Mutations in a minibinder against a Bacillaceae DUF3990 domain-containing protein

Target, a DUF3990 domain-containing protein from Bacillaceae: MILYHGSIKKFDRFHKEVVIQNLSDGIDTIGFWFTSNIHVAKPFTVGTETVIEKSKTEFWEDGEPKVIQYERPVSGFIYKVFIDEPNLKEYPSYDLFISERNKYCDYLGSILLNKEEANGEFRKSILKQNYDGFFIRNTILHNNHTDLYCIFSEDALYIADIIPIDN

Starting minibinder: MNIPRIIRKTGKVFRQILSLIRALEAGEGDRAFLERKLKNKIEKFAQKVHVLDLGIIAQFQAENPHPNSRHQVVFVDDA

In silico complex, binder last:
């Protein structure tokens, strides 16, 4: 199975990384996220960086260079990932997926404090069903249709190619 | 980027500020000169604190993937 991951960062293996941010739902920490459609992965390669460096022309009175700060665009990478025969749970829609995940959220607690715990419990419930992850059919992301994949273990992930994107 | 080093350098500037305050309170040297040096050191300290804040953000981004993955903080050389 071949899937795609877009990122502004360069790395040689998946760990401590998430691919897709859903601004309203906080799902990033459930696992490693991938798309079946490469065109959906491309927008995640577009970003910005804050650069901190020593000035070559401005100094404090004691001779230490001042620090300058500036913003610039950054172009990232598409990761072509091979996944060896994963056993995946199917969600027919995003609404069904997020409804199941939200069952672990605490209505009386802080949503920010409980989302990472809820993601952990959701992942555990799927692992208990003998799945290695899940996928969501017919997701719309950045005005494109894709199947959205979440894989729980980095051990199943093989980077087949890292494609620099010139944006 | 080295957070302990940034902390130590920030602390050094703070101690220089305290030394200038003590000299002003003791009436040592040229008051106008010391007040200007104090103002300049306070400005340097503010930049050191800002750089430390960005260093913490940069380290956090490197260790923990976050929802704002399309932005990063990059330190060039020993900034």
């Amino acid at each position: 199975m071949i899937l795609y991951h877009g990122s502004i960062k360069k790395f040689d293996r998946f760990h401590k990384e998430v691919v897709i941010q859903n601004l309203s739902d906080g799902i990033d920490t459930i696992g490693f996220w991938f798309t079946s459609n490469i065109h959906v992965a491309k927008p995640f390669t577009v970003g910005t960086e804050t650069v901190i460096e020593k000035s070559k022309t401005e100094f404090w009175e004691d001779g230490e260079p001042k620090v300058i700060q500036y913003e610039r665009p950054v172009s990232g990478f598409i990761y072509k990932v091979f996944i060896d025969e994963p056993n995946l749970k199917e969600y027919p829609s995003y609404d069904l997926f997020i409804s199941e995940r939200n069952k672990y959220c605490d209505y009386l607690g802080s949503i920010l404090l409980n989302k990472e715990e809820a993601n952990g419990e959701f992942r555990k419930s799927i692992l208990k069903q003998n799945y290695d992850g899940f996928f969501i059919r017919n997701t719309i992301l950045h005005n494109n249709h894709t199947d959205l994949y979440c894989i729980f273990s980095e051990d199943a992930l093989y980077i087949a190619d890292i494609i620099p994107i010139d944006n | 980027m080295n957070i302990p080093r940034i902390i130590r350098k920030t602390g050094k500037v703070f101690r220089q500020i305290l030394s200038l305050i003590r000299a002003l309170e003791a009436g040592e040297g040229d008051r106008a000169f010391l007040e200007r040096k104090l103002k300049n050191k306070i400005e340097k300290f503010a930049q050191k604190v800002h750089v430390l804040d960005l260093g913490i953000i940069a380290q956090f981004q490197a260790e923990n993937p976050h929802p704002n993955s399309r932005h990063q903080v990059v330190f060039v050389d020993d900034a």

All structures and binding outcomes below were computed, and none was measured.

The first mutant carried K44→I/V51→T/F75→L. In the starting binder, helical K44 lay against target W60 and formed salt bridges with target D62 and E64, helical V51 contacted target V67, and strand residue F75 rested on target I52. Introduced together, the mutations were a predicted improvement for binding, and this became the best design so far. I44 kept only the W60 contact, T51 grazed target I52 and V67, and L75 still met I52. Binder P65 gained target K9 and F11, which may have offset the lost salt bridges, but no mutation could be credited alone.

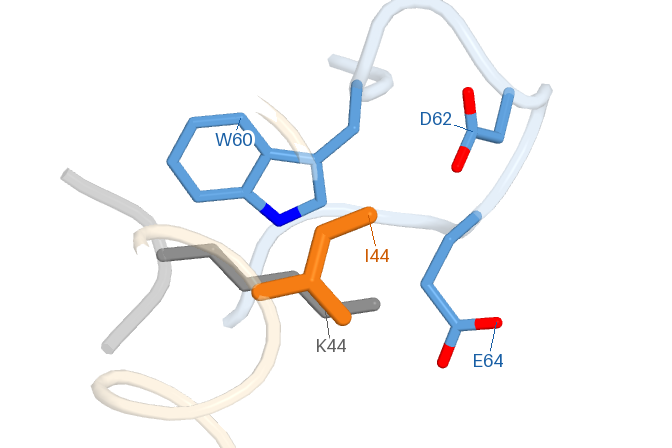
K44→I near target W60, D62 and E64, with the old side chain gray, the new one orange and target residues blue. Throughout, dashed lines are the polar contacts of just the one model drawn; only those that persist from model to model count as bonds in the text.

On that background, F60→K/N68→G replaced a helix residue with no consistent target contact and a loop residue hydrogen-bonded to target D28. With these swapped in, the binder ended up far weaker in the prediction. No reliable complex was obtained. Glycine has no side chain to offer D28 and makes loops more flexible, while lysine may have disturbed the binder's own packing.

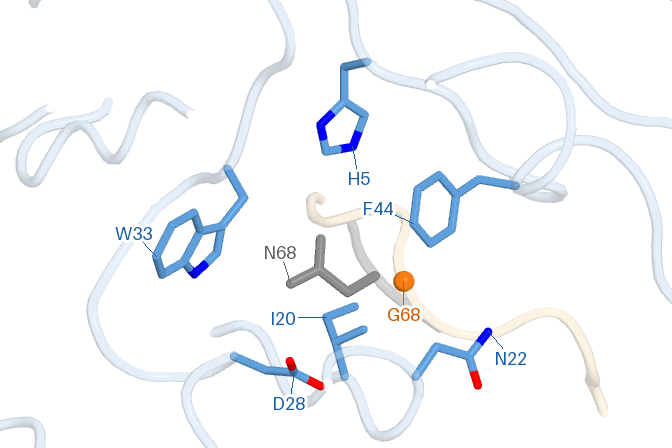
N68→G with target H5, I20, N22, D28, W33 and F44.

The binder was next altered by Q47→K/F60→L/R70→H. Helical Q47 had hydrogen-bonded to target W60 and the backbone of P65 and V67, F60 had no lasting partner, and loop residue R70 had bonded to the backbone of target P43, V46 and T48. The modelled grip was greatly loosened, and the binder's placement became uncertain. Lysine cannot both donate and accept hydrogen bonds as glutamine does, and histidine lacks arginine's reach, so either could have been responsible.

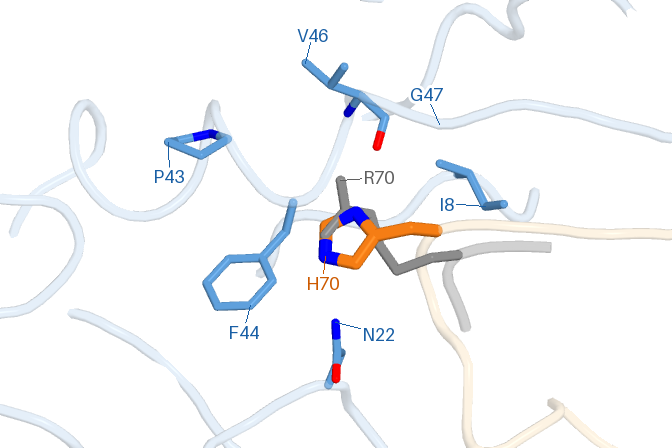
R70→H with target I8, N22, P43, F44, V46 and G47.

In N40→I/N68→K/Q72→Y, helical N40 had only skirted target W60, E61 and D62, N68 had bonded to target D28, and strand residue Q72 had hydrogen-bonded to target K9 and E49. With the best design so far as the baseline, the mutant sharply lowered predicted affinity. No binding arrangement could be trusted. Lysine's charge suits D28, but its length may not, and tyrosine may have fitted poorly where a slimmer amide linked oppositely charged residues.

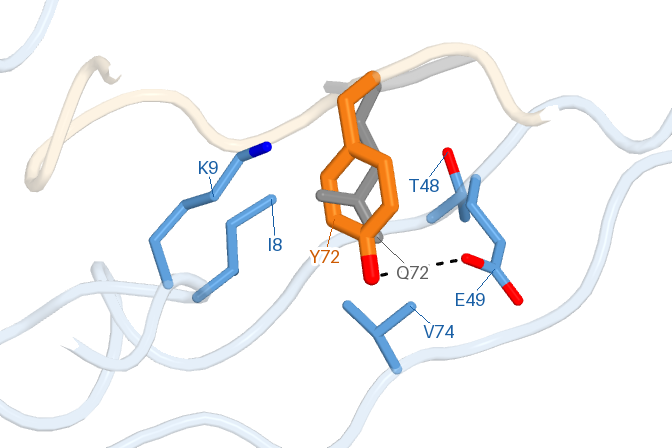
Q72→Y with target I8, K9, T48, E49 and V74.

R36→K/S69→M changed a helical salt bridge to target E61 and a loop residue lying against target K9. For this binder, the pair was predicted to hinder binding severely. K36 scarcely reached E61, M69 still contacted K9, and binder P65 lost target F11. Positive charge alone apparently did not replace arginine's longer, forked side chain, although the bulkier methionine may also have displaced the loop.

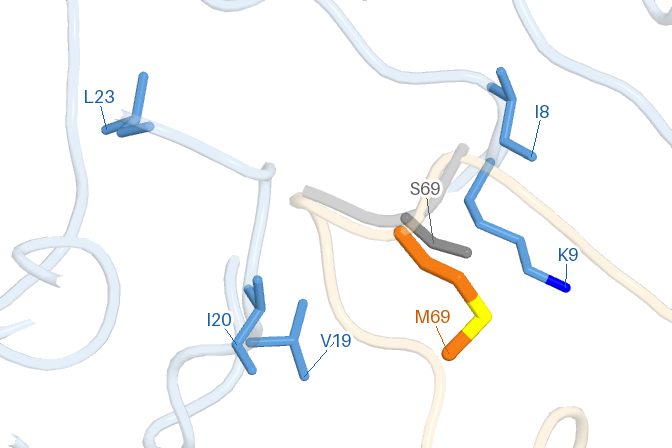
S69→M with target I8, K9, V19, I20 and L23.

I44→S/Q61→R/S69→T affected the binder's I44 contact with target W60, the marginal approach of helical Q61 to target K9, and the S69 contact with that same lysine. Their computed effect was to weaken binding greatly, and no dependable complex emerged. Serine offers little surface to a tryptophan ring, arginine could repel K9, and branched threonine might crowd the loop.

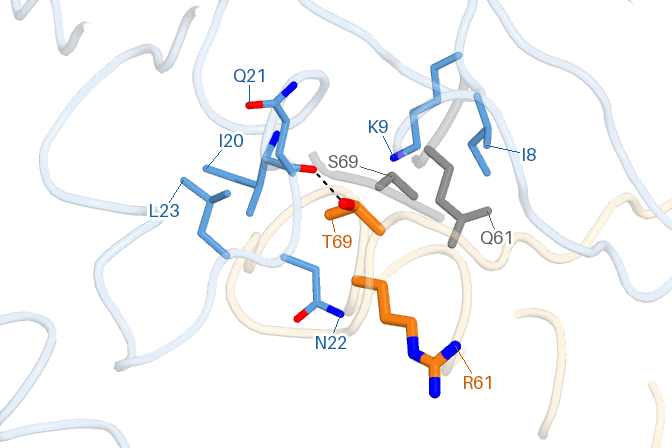
S69→T and Q61→R with target I8, K9, I20, Q21, N22 and L23.

K37→I/K41→P removed the helical lysines facing target D62, which K37 had brushed and K41 had held in a salt bridge. The pair was a major predicted setback for binding. Neither new residue kept a target contact, and binder R36 lost its bridge to target E61, although binder F60 gained target Q21. Less positive charge beside an acidic loop, together with a helix-breaking proline, probably outweighed that gain.

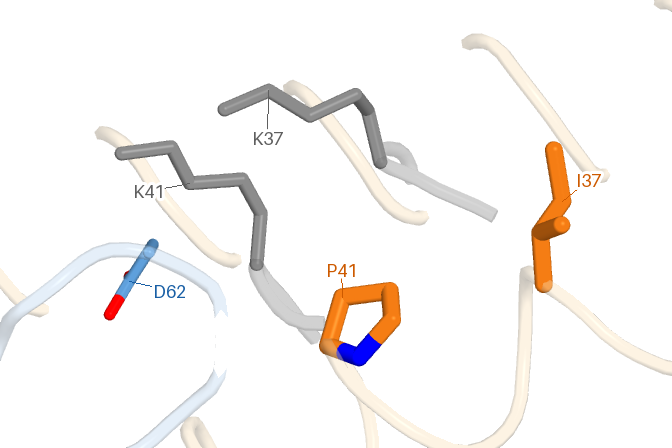
K41→P and K37→I with target D62.

In H66→S/V74→T/L75→F, the binder's loop residue H66 had contacted target V19, L23 and D28 and bonded to the Q21 backbone. Its V74 had paired through the backbone with target T50 and I52, and L75 had rested on I52. These swaps left a much weaker predicted binder with no well-defined position. Phenylalanine at 75 had been accommodated in the starting design, so losing the histidine ring or making position 74 polar seemed likelier causes.

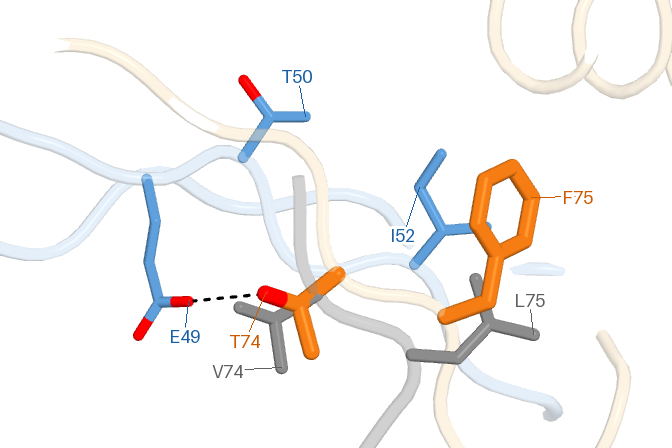
V74→T and L75→F with target E49, T50 and I52.

The binder was then altered by R36→M/N40→D/N68→D, at the salt bridge to target E61, the weakly engaged asparagine near it, and the hydrogen bond to target D28. Its predicted grip was loosened considerably. M36 had no stable partner, D40 sat near E61, and D68 contacted target N22 but lay close to D28. Binder K9 gained a salt bridge to target E64, while binder H66 and P67 lost target L23 and V19, respectively. Placing acids beside acids probably compounded the loss of the arginine.

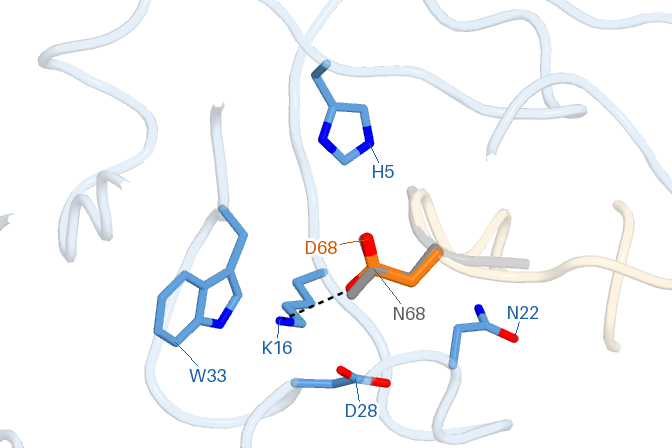
N68→D with target H5, K16, N22, D28 and W33.

R36→A/Q61→A shortened the binder arginine paired with target E61 and the glutamine at the edge of target K9. Relative to the best design so far, computed affinity fell steeply, and the complex could not be modelled reliably. Because Q61 had made so little contact, the missing salt bridge was the more plausible cause.

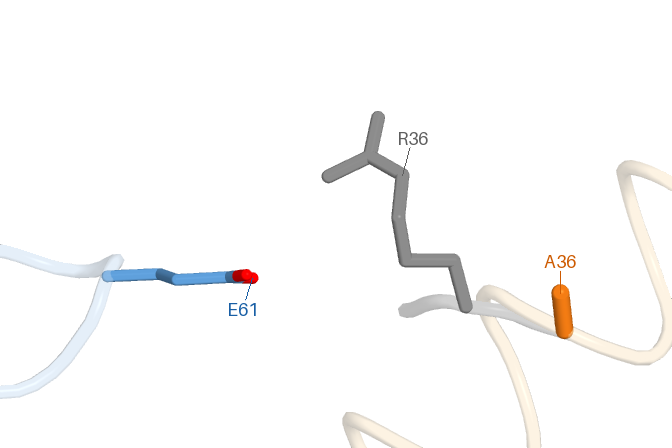
R36→A with target E61.

N40→K/Q47→D/Q72→E introduced charges where binder N40 had skirted target E61, Q47 had bonded to target W60 and nearby backbone, and Q72 had linked target K9 and E49. The combination was predicted to hinder binding strongly, leaving no credible placement. Carboxylates normally cannot donate hydrogen bonds as amides do, and E72 would have faced the like-charged E49. Any attraction between K40 and the acidic loop was apparently insufficient.

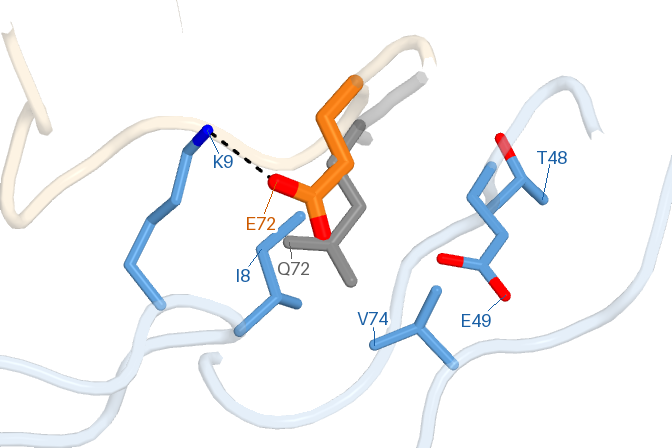
Q72→E with target I8, K9, T48, E49 and V74.

I44→K/A79→F restored the original lysine where I44 had contacted target W60 and enlarged the binder's terminal alanine, which had only grazed target K54. The predicted effect was to strengthen binding, and this mutant became the best design so far. K44 retained W60 and regained salt bridges to target D62 and E64, while F79 spread across target I52, E53, K54 and V67. Binder N40 also recovered a hydrogen bond to target E61. Both charge pairing and added buried surface could have contributed, and the first mutant may have gained despite its isoleucine.

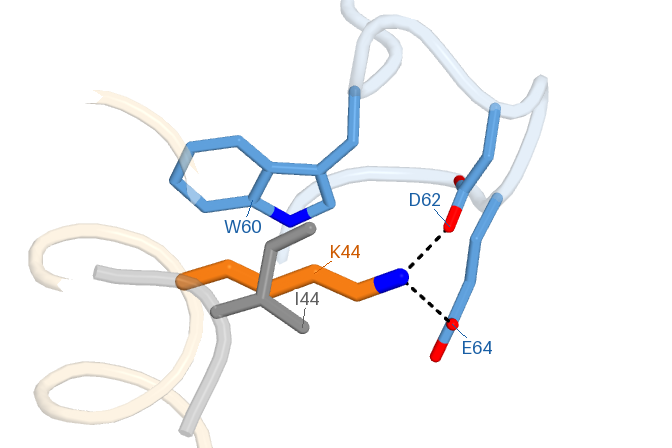
I44→K with target W60, D62 and E64.

On the new background, F60→L/L75→I/F79→Y changed binder residues that had lightly touched target I20, rested on I52, and covered I52, E53, K54 and V67, respectively. Together they were a large setback for modelled binding. L60 had no regular contact and I75 kept I52. Y79 bonded to the K54 backbone but left I52 and V67, suggesting that its hydroxyl drew the ring off the hydrophobic patch. Every mutant replacing F60 had fared badly, possibly reflecting a role in the binder's fold.

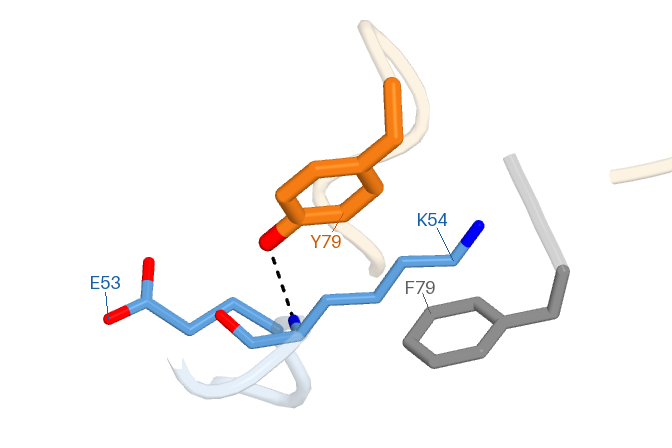
F79→Y with target E53 and K54, the old binder overlaid on the new pose.

In P67→F/R70→M/V74→M, the binder's loop residue P67 had nestled against target H5, F11, F14 and V19, with backbone hydrogen bonds to H5 and S7. R70 had bonded to the backbone of target P43 and V46, and V74 had contacted target V51. The swaps produced a far weaker binder in the model. F67 moved to target V18 and I20, while M70 and M74 retained only their backbone pairing. The proline's pocket seemed too small for phenylalanine, and methionine could not supply arginine's hydrogen bonds.

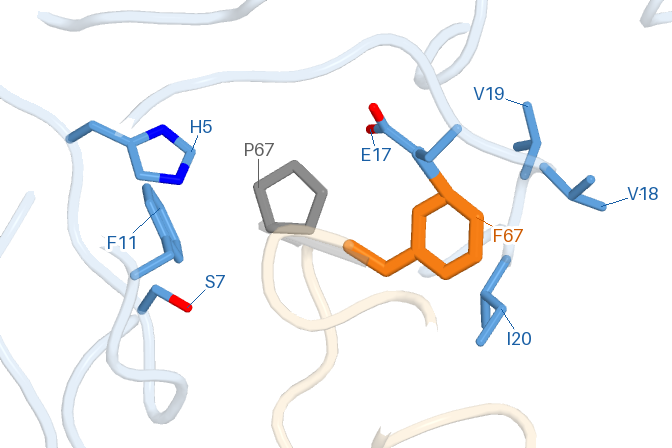
P67→F with target H5, S7, F11, E17, V18, V19 and I20.

The binder was also altered by R36→H/V76→A, at the salt bridge to target E61 and at a valine just beyond the binder's strand that lay against target V51 and E53. Its predicted grip was loosened. H36 hydrogen-bonded to E61, and A76 kept only the backbone pairing with target I52. Binder V74 lost target V51, while binder H66 gained target I20. The retained bond to E61 may explain why this decline was smaller than with other replacements of R36, though the accompanying mutations differed.

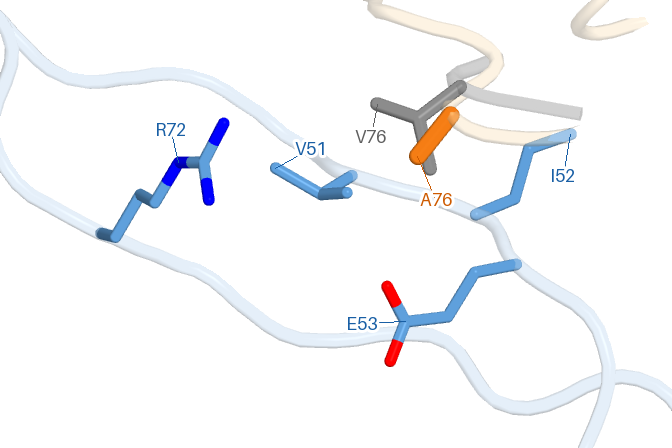
V76→A with target V51, I52, E53 and R72.

The best design overall was the I44→K/A79→F mutant, which differed from the start by V51→T/F75→L/A79→F. It was predicted to bind far better than the starting design, with a confidently modelled interface.

Final minibinder: MNIPRIIRKTGKVFRQILSLIRALEAGEGDRAFLERKLKNKIEKFAQKVHTLDLGIIAQFQAENPHPNSRHQVVLVDDF

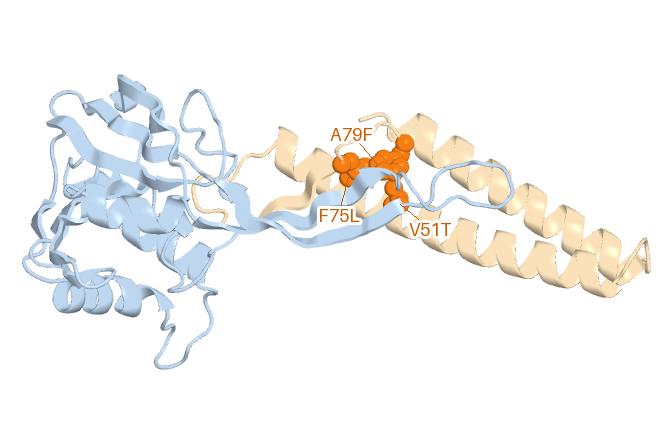
The final complex, with the target pale blue, the binder pale orange and side chains differing from the start as orange spheres.

Although no mutation was tested alone, the predictions favored a positively charged binder helix against the target's acidic E61, D62 and E64, with arginine at 36, lysines at 37, 41, 44 and 48, and Q47 bonding to target W60. In the binder's loop they favored H66 against target V19, compact P67 against H5, F11 and F14, neutral N68 at D28, small S69, and R70 reaching backbone carbonyls. The binder's strand paired with target T48, T50 and I52, with Q72 linking target K9 and E49 and hydrophobic V74, L75, V76 and F79 covering target V51, I52 and V67. The predictions argued against acids beside target D28, E49 or E61, proline within the contacting helix, bulkier residues at binder positions 67 to 69, and replacing binder R36 or F60.